How does a small protein grip a surface where lysines and arginines surround exposed aromatic and aliphatic side chains? It must cover the greasy parts and still offer partners to the charges. That is the problem posed by the ribonuclease P protein component from Peptococcus, and our candidate is an 88-residue helical minibinder. All structures and binding outcomes here come from computation, not measurement.

Target sequence: MLQKANRLRHPAAFQAVYNHKKSLANRHLVCYLLPRADGGATRFGFSISKKVGKAHTRNQLKRRLSEITRLHLADIRSGYDVIIIVRRPAVALSYAALQKAYLTLLGKGGLYDAPR

Starting binder: QQEEKKEEKEEEELEVMEEIMGEVMDAIADNDADQAQKIYEKYEKKNDSPNVKSFIRNLQKDNFKEMLKHFQEQMKKEEEEEEEEEQQ

This is the structural model for those sequences.
């Protein structure tokens, strides 16, 4: 479970990330990111449309992404607000494939470096 | 208690904003500007929250064609990178 310090919890912060207009995408995910002015912990929000699936499926995807994030926090750069949007094709991914798609996308955004 | 109620209200607003963004991104990925407009109208009608309304207005100000082009460029770049990795 992702700690409160790493969760994007406020509407104003969510809107600020979107308004910054910096985004990256792949087949499965979209990532919006904003450097935090205060340099604090990186915070994550997970946006999952109801079209992706039923509540159980959406909750499972959010839990998987939160767990991947928690387990890799040491390799994720601090100082950002991040919104992850889950696209419909992500439903078919295994945990390992979702992890690869997610961390690769964060890496393209300059937030993730795989351990050596 | 008053802090807790504010947090609950903001969590509800955030949940709605996350839904809107996900649905709009799906419409952009499908090149479906009419669907994006229907999403904006649907959520404006359902919600009186200033945060949600402001977010919808900001989404509507964006040029749909520019967002679609950016998305298509990202998808094309991703496909090219996947093909290179598979050939190695």
């Amino acid at each position: 479970m992702l700690q409160k310090a790493n969760r994007l919890r406020h509407p104003a912060a969510f809107q600020a990330v979107y308004n910054h207009k910096k985004s990256l995408a792949n087949r499965h995910l979209v990532c919006y990111l904003l450097p935090r002015a205060d340099g604090g912990a990186t915070r994550f929000g997970f946006s999952i449309s109801k079209k992706v699936g039923k509540a159980h499926t959406r909750n499972q995807l959010k839990r998987r992404l939160s767990e991947i994030t928690r387990l890799h926090l040491a390799d994720i750069r601090s100082g950002y607000d991040v919104i992850i949007i889950v696209r419909r094709p992500a439903v078919a991914l295994s945990y390992a494939a979702l992890q690869k798609a997610y961390l690769t996308l964060l890496g393209k955004g300059g937030l993730y470096d795989a351990p050596r | 208690q008053q802090e807790e109620k504010k947090e609950e209200k903001e969590e509800e607003e955030l949940e709605v904003m996350e839904e809107i963004m996900g649905e709009v991104m799906d419409a952009i990925a499908d090149n479906d500007a009419d669907q994006a407009q229907k999403i904006y109208e649907k959520y404006e009608k359902k919600n009186d929250s200033p945060n949600v309304k402001s977010f919808i207005r900001n989404l509507q100000k964006d040029n749909f064609k520019e967002m679609l082009k950016h998305f298509q460029e990202q998808m094309k770049k991703e496909e090219e990178e996947e093909e290179e990795e598979e050939q190695q």

Replacements are always in the binder. Each mutant is made from, and compared with, the template, meaning the best design so far.

## Positions 21, 55 and 81

What follows from M21->Q, F55->I and E81->R? M21 and F55 both lie against the target's F14 and Y18, while E81 pairs with its K108. The modelled interface deteriorates sharply, and no reliable binding arrangement emerges. Putting an amide in a greasy patch, removing a ring and reversing a charge could each contribute.

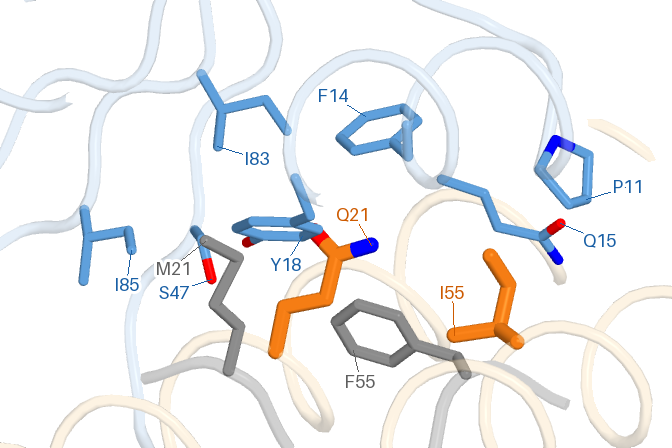
M21->Q and F55->I near the target's F14, Y18 and I85, with old side chains gray, new ones orange and target residues blue. The close-ups each come from a single predicted structure, whose polar contacts are dashed; the text follows the consensus of the predictions, so the two can differ.

## Two tyrosines

How do G22->Y and E23->Y fare in helix 1? G22 grazes the target's S47, S49 and I85, and E23 rests on S49. This is a far poorer predicted binder. Both rings reach the target's K51, but binder E19 loses its salt bridge to K50. Their bulk probably displaces the helix.

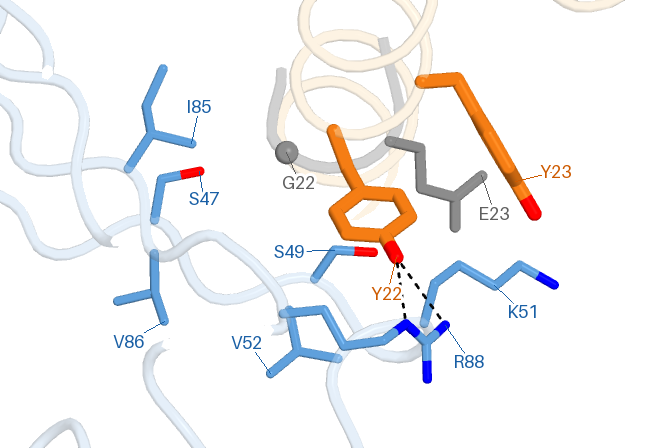
G22->Y and E23->Y beside the target's S47, S49, K51 and V52.

## Four glutamates

What about E18->I, E19->R, E81->D and E82->A? E18 touches the target's F14 and S47; the others pair with K50, K108 and R27, respectively. The combination is predicted to be harmful. I18 preserves the old contacts, but the salt bridges vanish, a likely cost against so basic a surface.

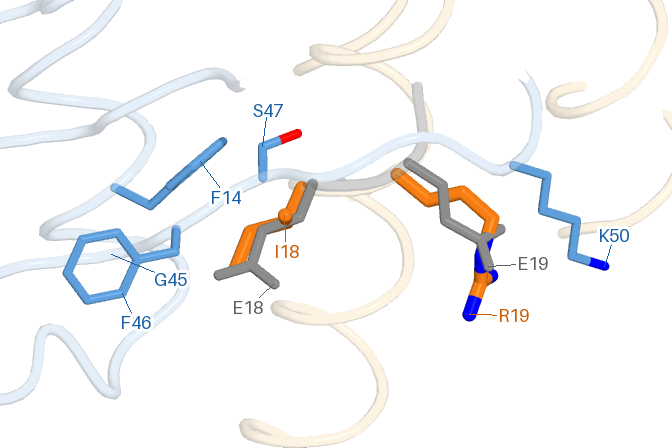
E18->I and E19->R near the target's F14, S47 and K50.

## Proline and glycine

What do M25->P and N58->G do? M25 covers the target's V30, Y32 and I85, and N58 hydrogen-bonds to its Q15. They are predicted to destabilize the complex severely, leaving no dependable placement. Proline and glycine both disfavor helices, so the fold itself may suffer.

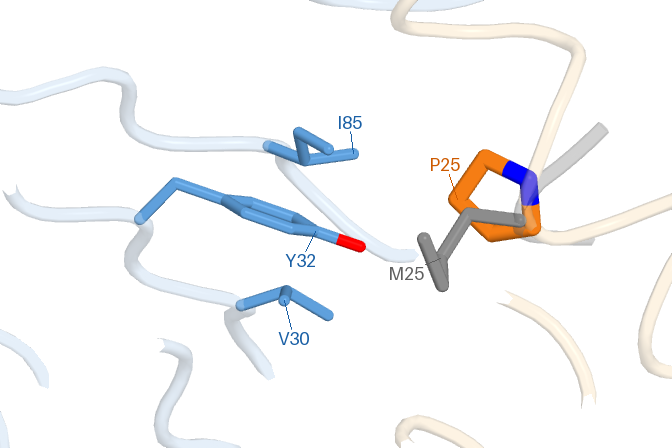
M25->P by the target's V30, Y32 and I85.

## Positions 29 and 78

Where do A29->W and E78->H lead? A29 only brushes the target's R87, while E78 touches N26 and pairs with K108. The modelled interface improves, and this mutant becomes the template. W29 lies against the target's V30 and R87; H78 keeps N26 without the salt bridge. Added burial may outweigh that loss, though neither replacement is tested alone.

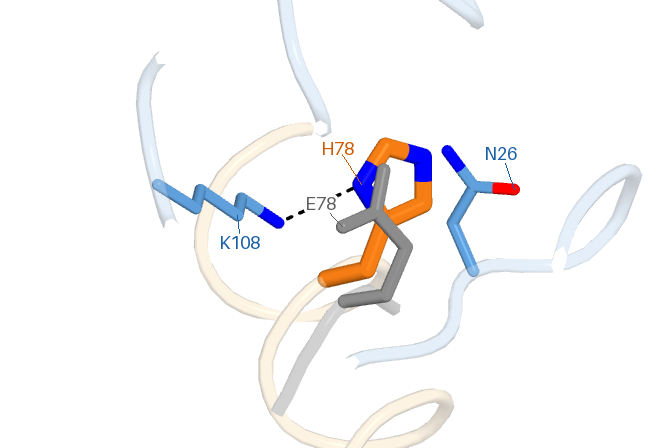
E78->H near the target's N26 and K108.

## Two threonines

How does helix 1 take G22->T and M25->T? G22 skims the target's S47 and S49, and M25 meets Y32 and I85. The result is a poorer predicted binder. T22 presses on the target's S47, I48 and S49, T25 misses Y32, and binder E18 loses its backbone hydrogen bond to S47. Again, a side chain at 22 may hinder close approach.

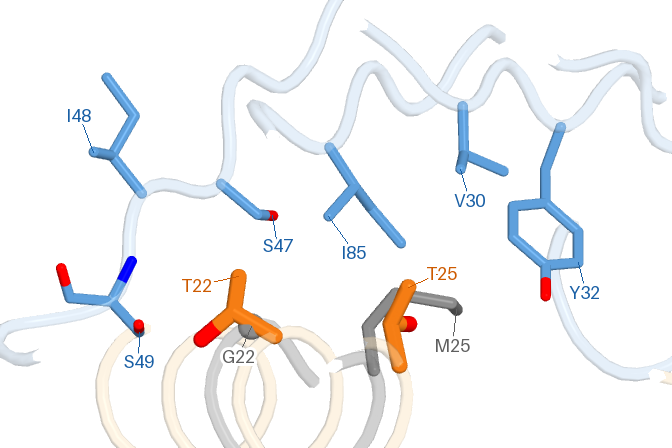
G22->T and M25->T among the target's Y32, S47, I48, S49 and I85.

## Helices 1 and 4

What comes of M17->L, D26->E, M67->L and H70->N? M17 touches the target's P11 and F14, D26 its S49 and K51. M67 grazes Y18 and Y32, and H70 hydrogen-bonds to S23. The modelled interface deteriorates. L17 keeps its partners and E26 pairs with the target's R88, but N70 lets go. Leaving S23 without a substitute partner may be the cost.

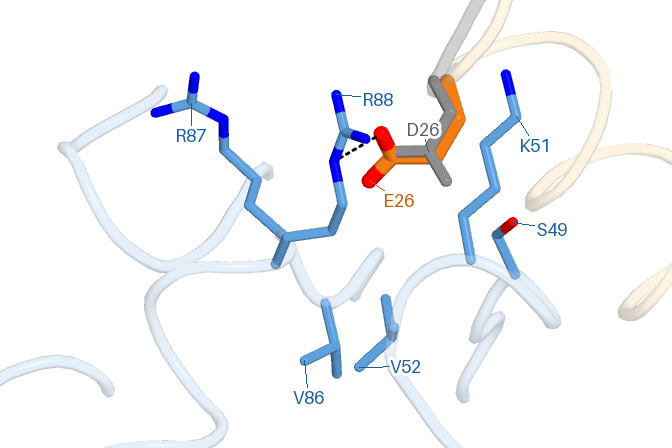
D26->E near the target's S49, K51 and R88.

## Positions 10 and 42

Do E10->M and K42->Q matter? E10 hydrogen-bonds to the target's H10 and touches P11; K42 sits near the like-charged K50. The pair is predicted to be harmless but no help, so the template stays. M10 lies against H10 and P11, and Q42 contacts nothing consistently. Relieved repulsion may offset the lost hydrogen bond.

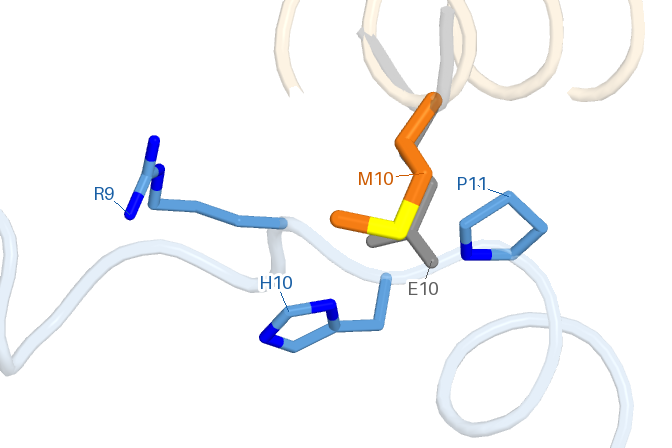
E10->M beside the target's R9, H10 and P11.

## Neighbors in helix 4

And H70->L with F71->H? H70 hydrogen-bonds to the target's S23, and F71 covers A25 and V30. These are predicted to destabilize the complex. H71 hydrogen-bonds to the target's R87, but L70 scarcely reaches S23, and binder Q74 loses L24 and A25. Helix 4 seems to loosen from this strand.

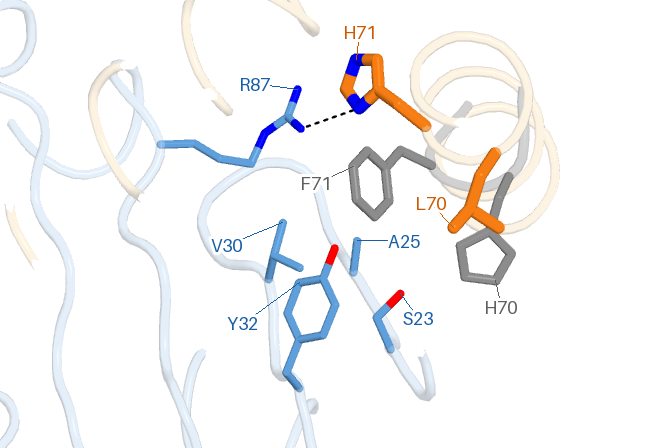
F71->H and H70->L near the target's S23, A25, V30 and R87.

## Positions 18, 29, 74 and 78

What happens with E18->L, W29->A, Q74->T and H78->D? E18 touches the target's F14, S47 and K62, W29 its V30 and R87, Q74 its L24 and A25, and H78 its N26. The set is predicted to be harmful. L18 gains the target's F46 and D78 pairs with K108, while the K62 bridge and tryptophan packing disappear. These mixed changes identify no single cause.

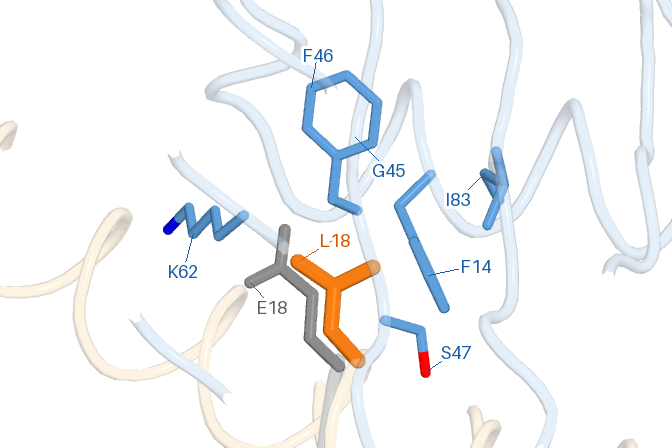
E18->L near the target's F14, F46, S47 and K62.

## The start of helix 1

What of E7->K, E13->R and L14->A? The glutamates hardly touch the target, whereas L14 rests on its R9 and F14. The modelled interface deteriorates. A14 touches R9 and P11 but not F14, and neither new basic residue gains a partner. Lost nonpolar cover and added positive charge are both plausible causes.

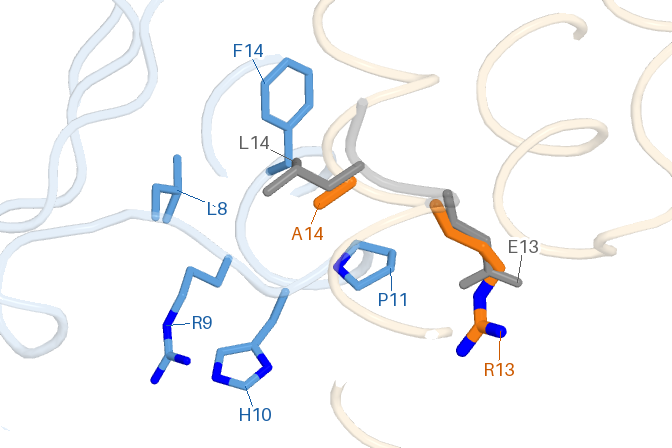
L14->A and E13->R by the target's R9, P11 and F14.

## Along helix 1

How do E18->L, E23->Q and D26->E combine? E18 meets the target's F14, S47 and K62, E23 skims S49 and K50, and D26 contacts S49 and K51. We get a better predicted binder and a new template. L18 adds the target's F46, Q23 lies against K51, and the longer E26 reaches R88's charge and backbone. Since L18 and E26 each appeared in unsuccessful mutants, context evidently matters.

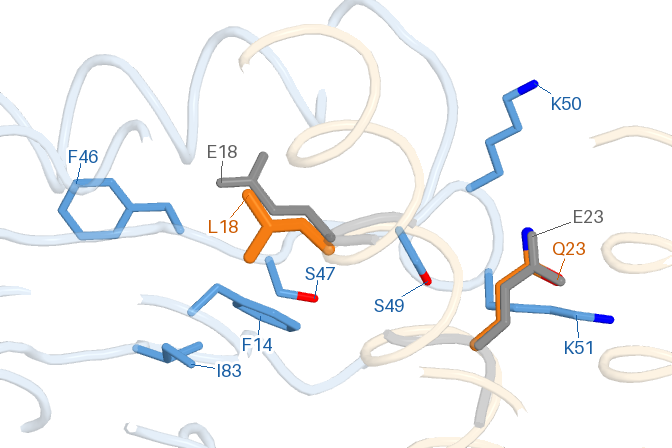
E18->L and E23->Q near the target's F14, F46, S47 and K51.

## Positions 19, 21, 23 and 26

What follows E19->D, M21->I, Q23->N and E26->N? E19 hydrogen-bonds to the target's K50 backbone, M21 nestles among F14, Y18, Y32, I83 and I85, Q23 touches K51, and E26 pairs with R88. Together they are predicted to destabilize the complex. Both asparagines turn to the target's S49, D19 loses its hydrogen bond, and I21 misses Y32 and I83. The polar positions probably need their reach, and 26 its charge.

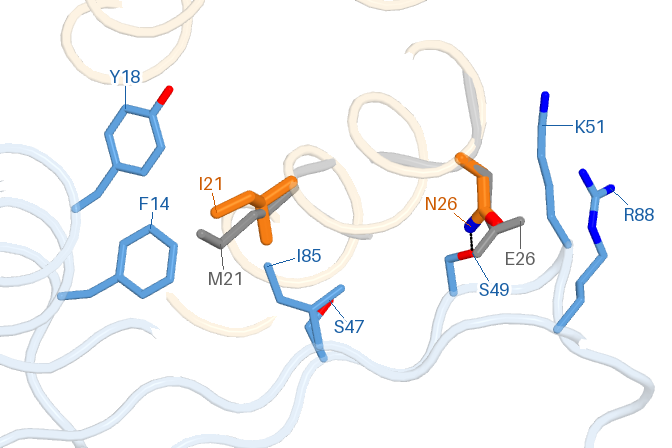
M21->I and E26->N with the target's F14, Y18, S49, I85 and R88.

## Rings in helix 4

What do M67->W, H70->Y and F71->M bring? M67 brushes the target's Y18 and Y32, H70 hydrogen-bonds to S23, and F71 covers A25 and V30. The modelled interface holds level, and we keep the template. Y70 disengages, but W67 takes over the target's S23 and V30, while M71 spans S23 to A25. Neighbors can apparently trade jobs.

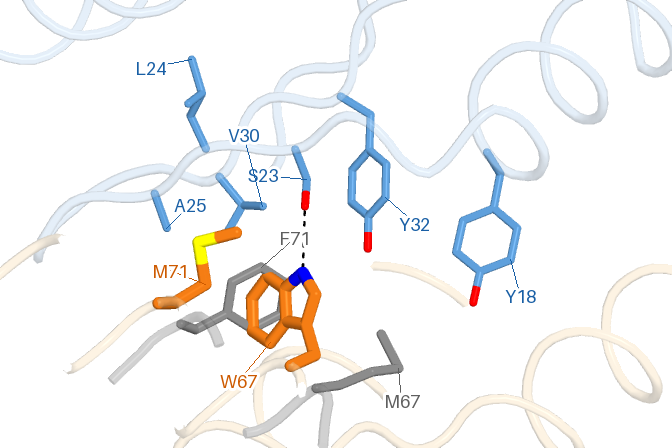
F71->M and M67->W near the target's S23, L24, A25 and V30.

## Helix 3

Do N58->R and K61->A shift the balance? N58 hydrogen-bonds to the target's Q15; K61 has no lasting partner. Predicted binding is essentially unchanged, as is the template. R58 bonds to the target's N19 instead, seemingly an even exchange, and A61 stays uninvolved.

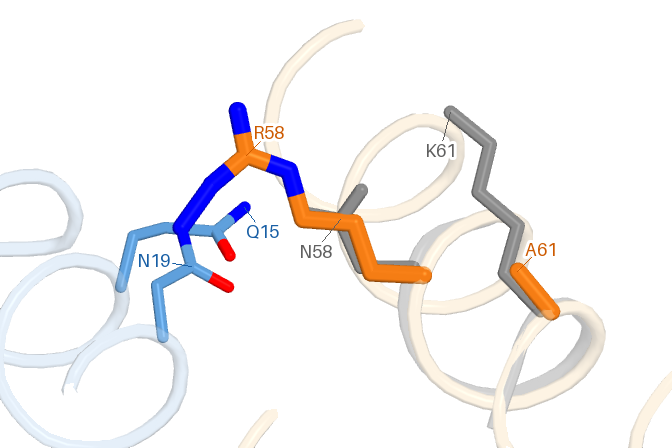
N58->R and K61->A near the target's Q15 and N19.

## Across three helices

What about M21->L, W29->A, N58->R and Q74->L? M21 occupies the patch around the target's F14 and Y18, and W29 touches R87. N58 hydrogen-bonds to Q15, and Q74 to the S23 and A25 backbone. The combination is predicted to be helpful and becomes the template. L21 retains the target's F14, Y18 and I85, R58 meets Y18 and N19, and L74 covers S23 and A25. Binder E26 now also pairs with R87, perhaps because the tryptophan is gone, though credit cannot be divided.

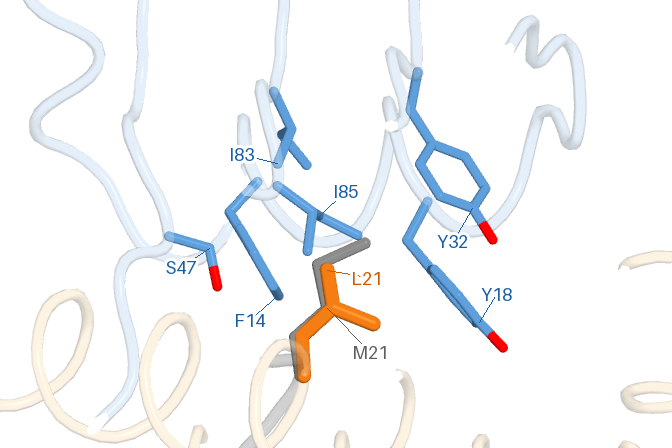
M21->L among the target's F14, Y18, Y32 and I85.

## Positions 38, 40 and 86

What is the effect of K38->R, Y40->M and E86->H, where none of the old residues holds the target? The mutant is a much poorer predicted binder and sits differently. The new residues make no lasting contact either, so contacts do not explain this.

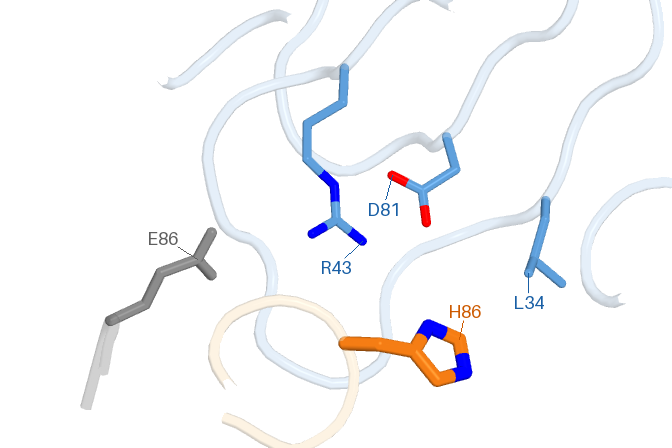
E86->H with the target's L34, R43 and D81, the old binder overlaid on the new pose.

## Two glutamines

How do Q35->E and Q87->H fare? Q35 grazes the target's K51, and Q87 has no stable partner. They are predicted to be harmless, without gain, and are not kept. H87 stays free, while E35 pairs with K51; an exposed salt bridge may be worth little.

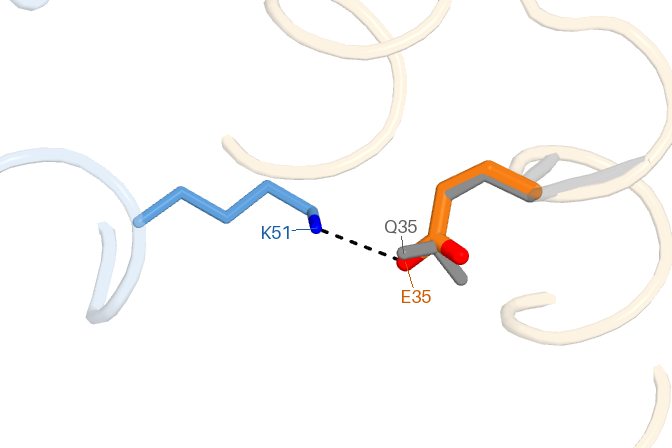
Q35->E beside the target's K51.

## What this target asks for

The best design comes from the M21->L, W29->A, N58->R and Q74->L mutant, and also carries E18->L, E23->Q, D26->E and E78->H. It is a far better predicted binder than the start.

Final binder: QQEEKKEEKEEEELEVMLEILGQVMEAIADNDADQAQKIYEKYEKKNDSPNVKSFIRRLQKDNFKEMLKHFQELMKKHEEEEEEEEQQ

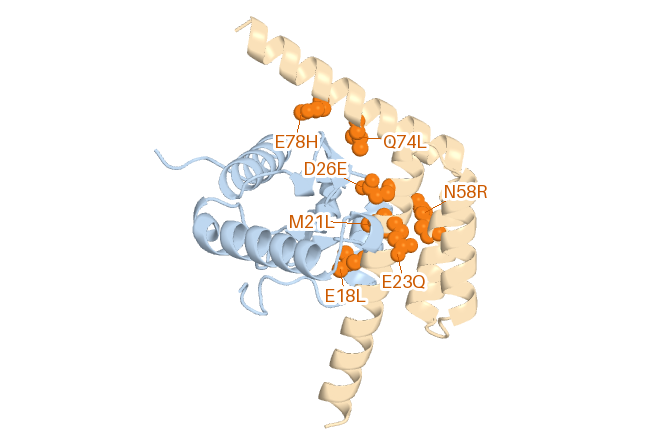
The final complex, target pale blue and binder pale orange, with side chains that differ from the start as orange spheres.

The predictions favor a nonpolar center, with binder L14, M17, L18, L21, M25 and F55 covering the target's P11, F14, Y18, V30, F46 and I85. They favor glycine at 22, whose backbone hydrogen-bonds to the target's S47, and a hydrogen-bond partner for its S23, such as H70, with L74 packed alongside.

Around that center, they favor long acidic side chains: binder E19 at the target's K50, E26 at R87 and R88, and E81 at K108. Mutants that crowd position 22, shrink 14 or 25, put proline or glycine into the helices, or turn acids into bases all fare worse in the models, although these changes always come with others. Even positions away from the interface deserve caution.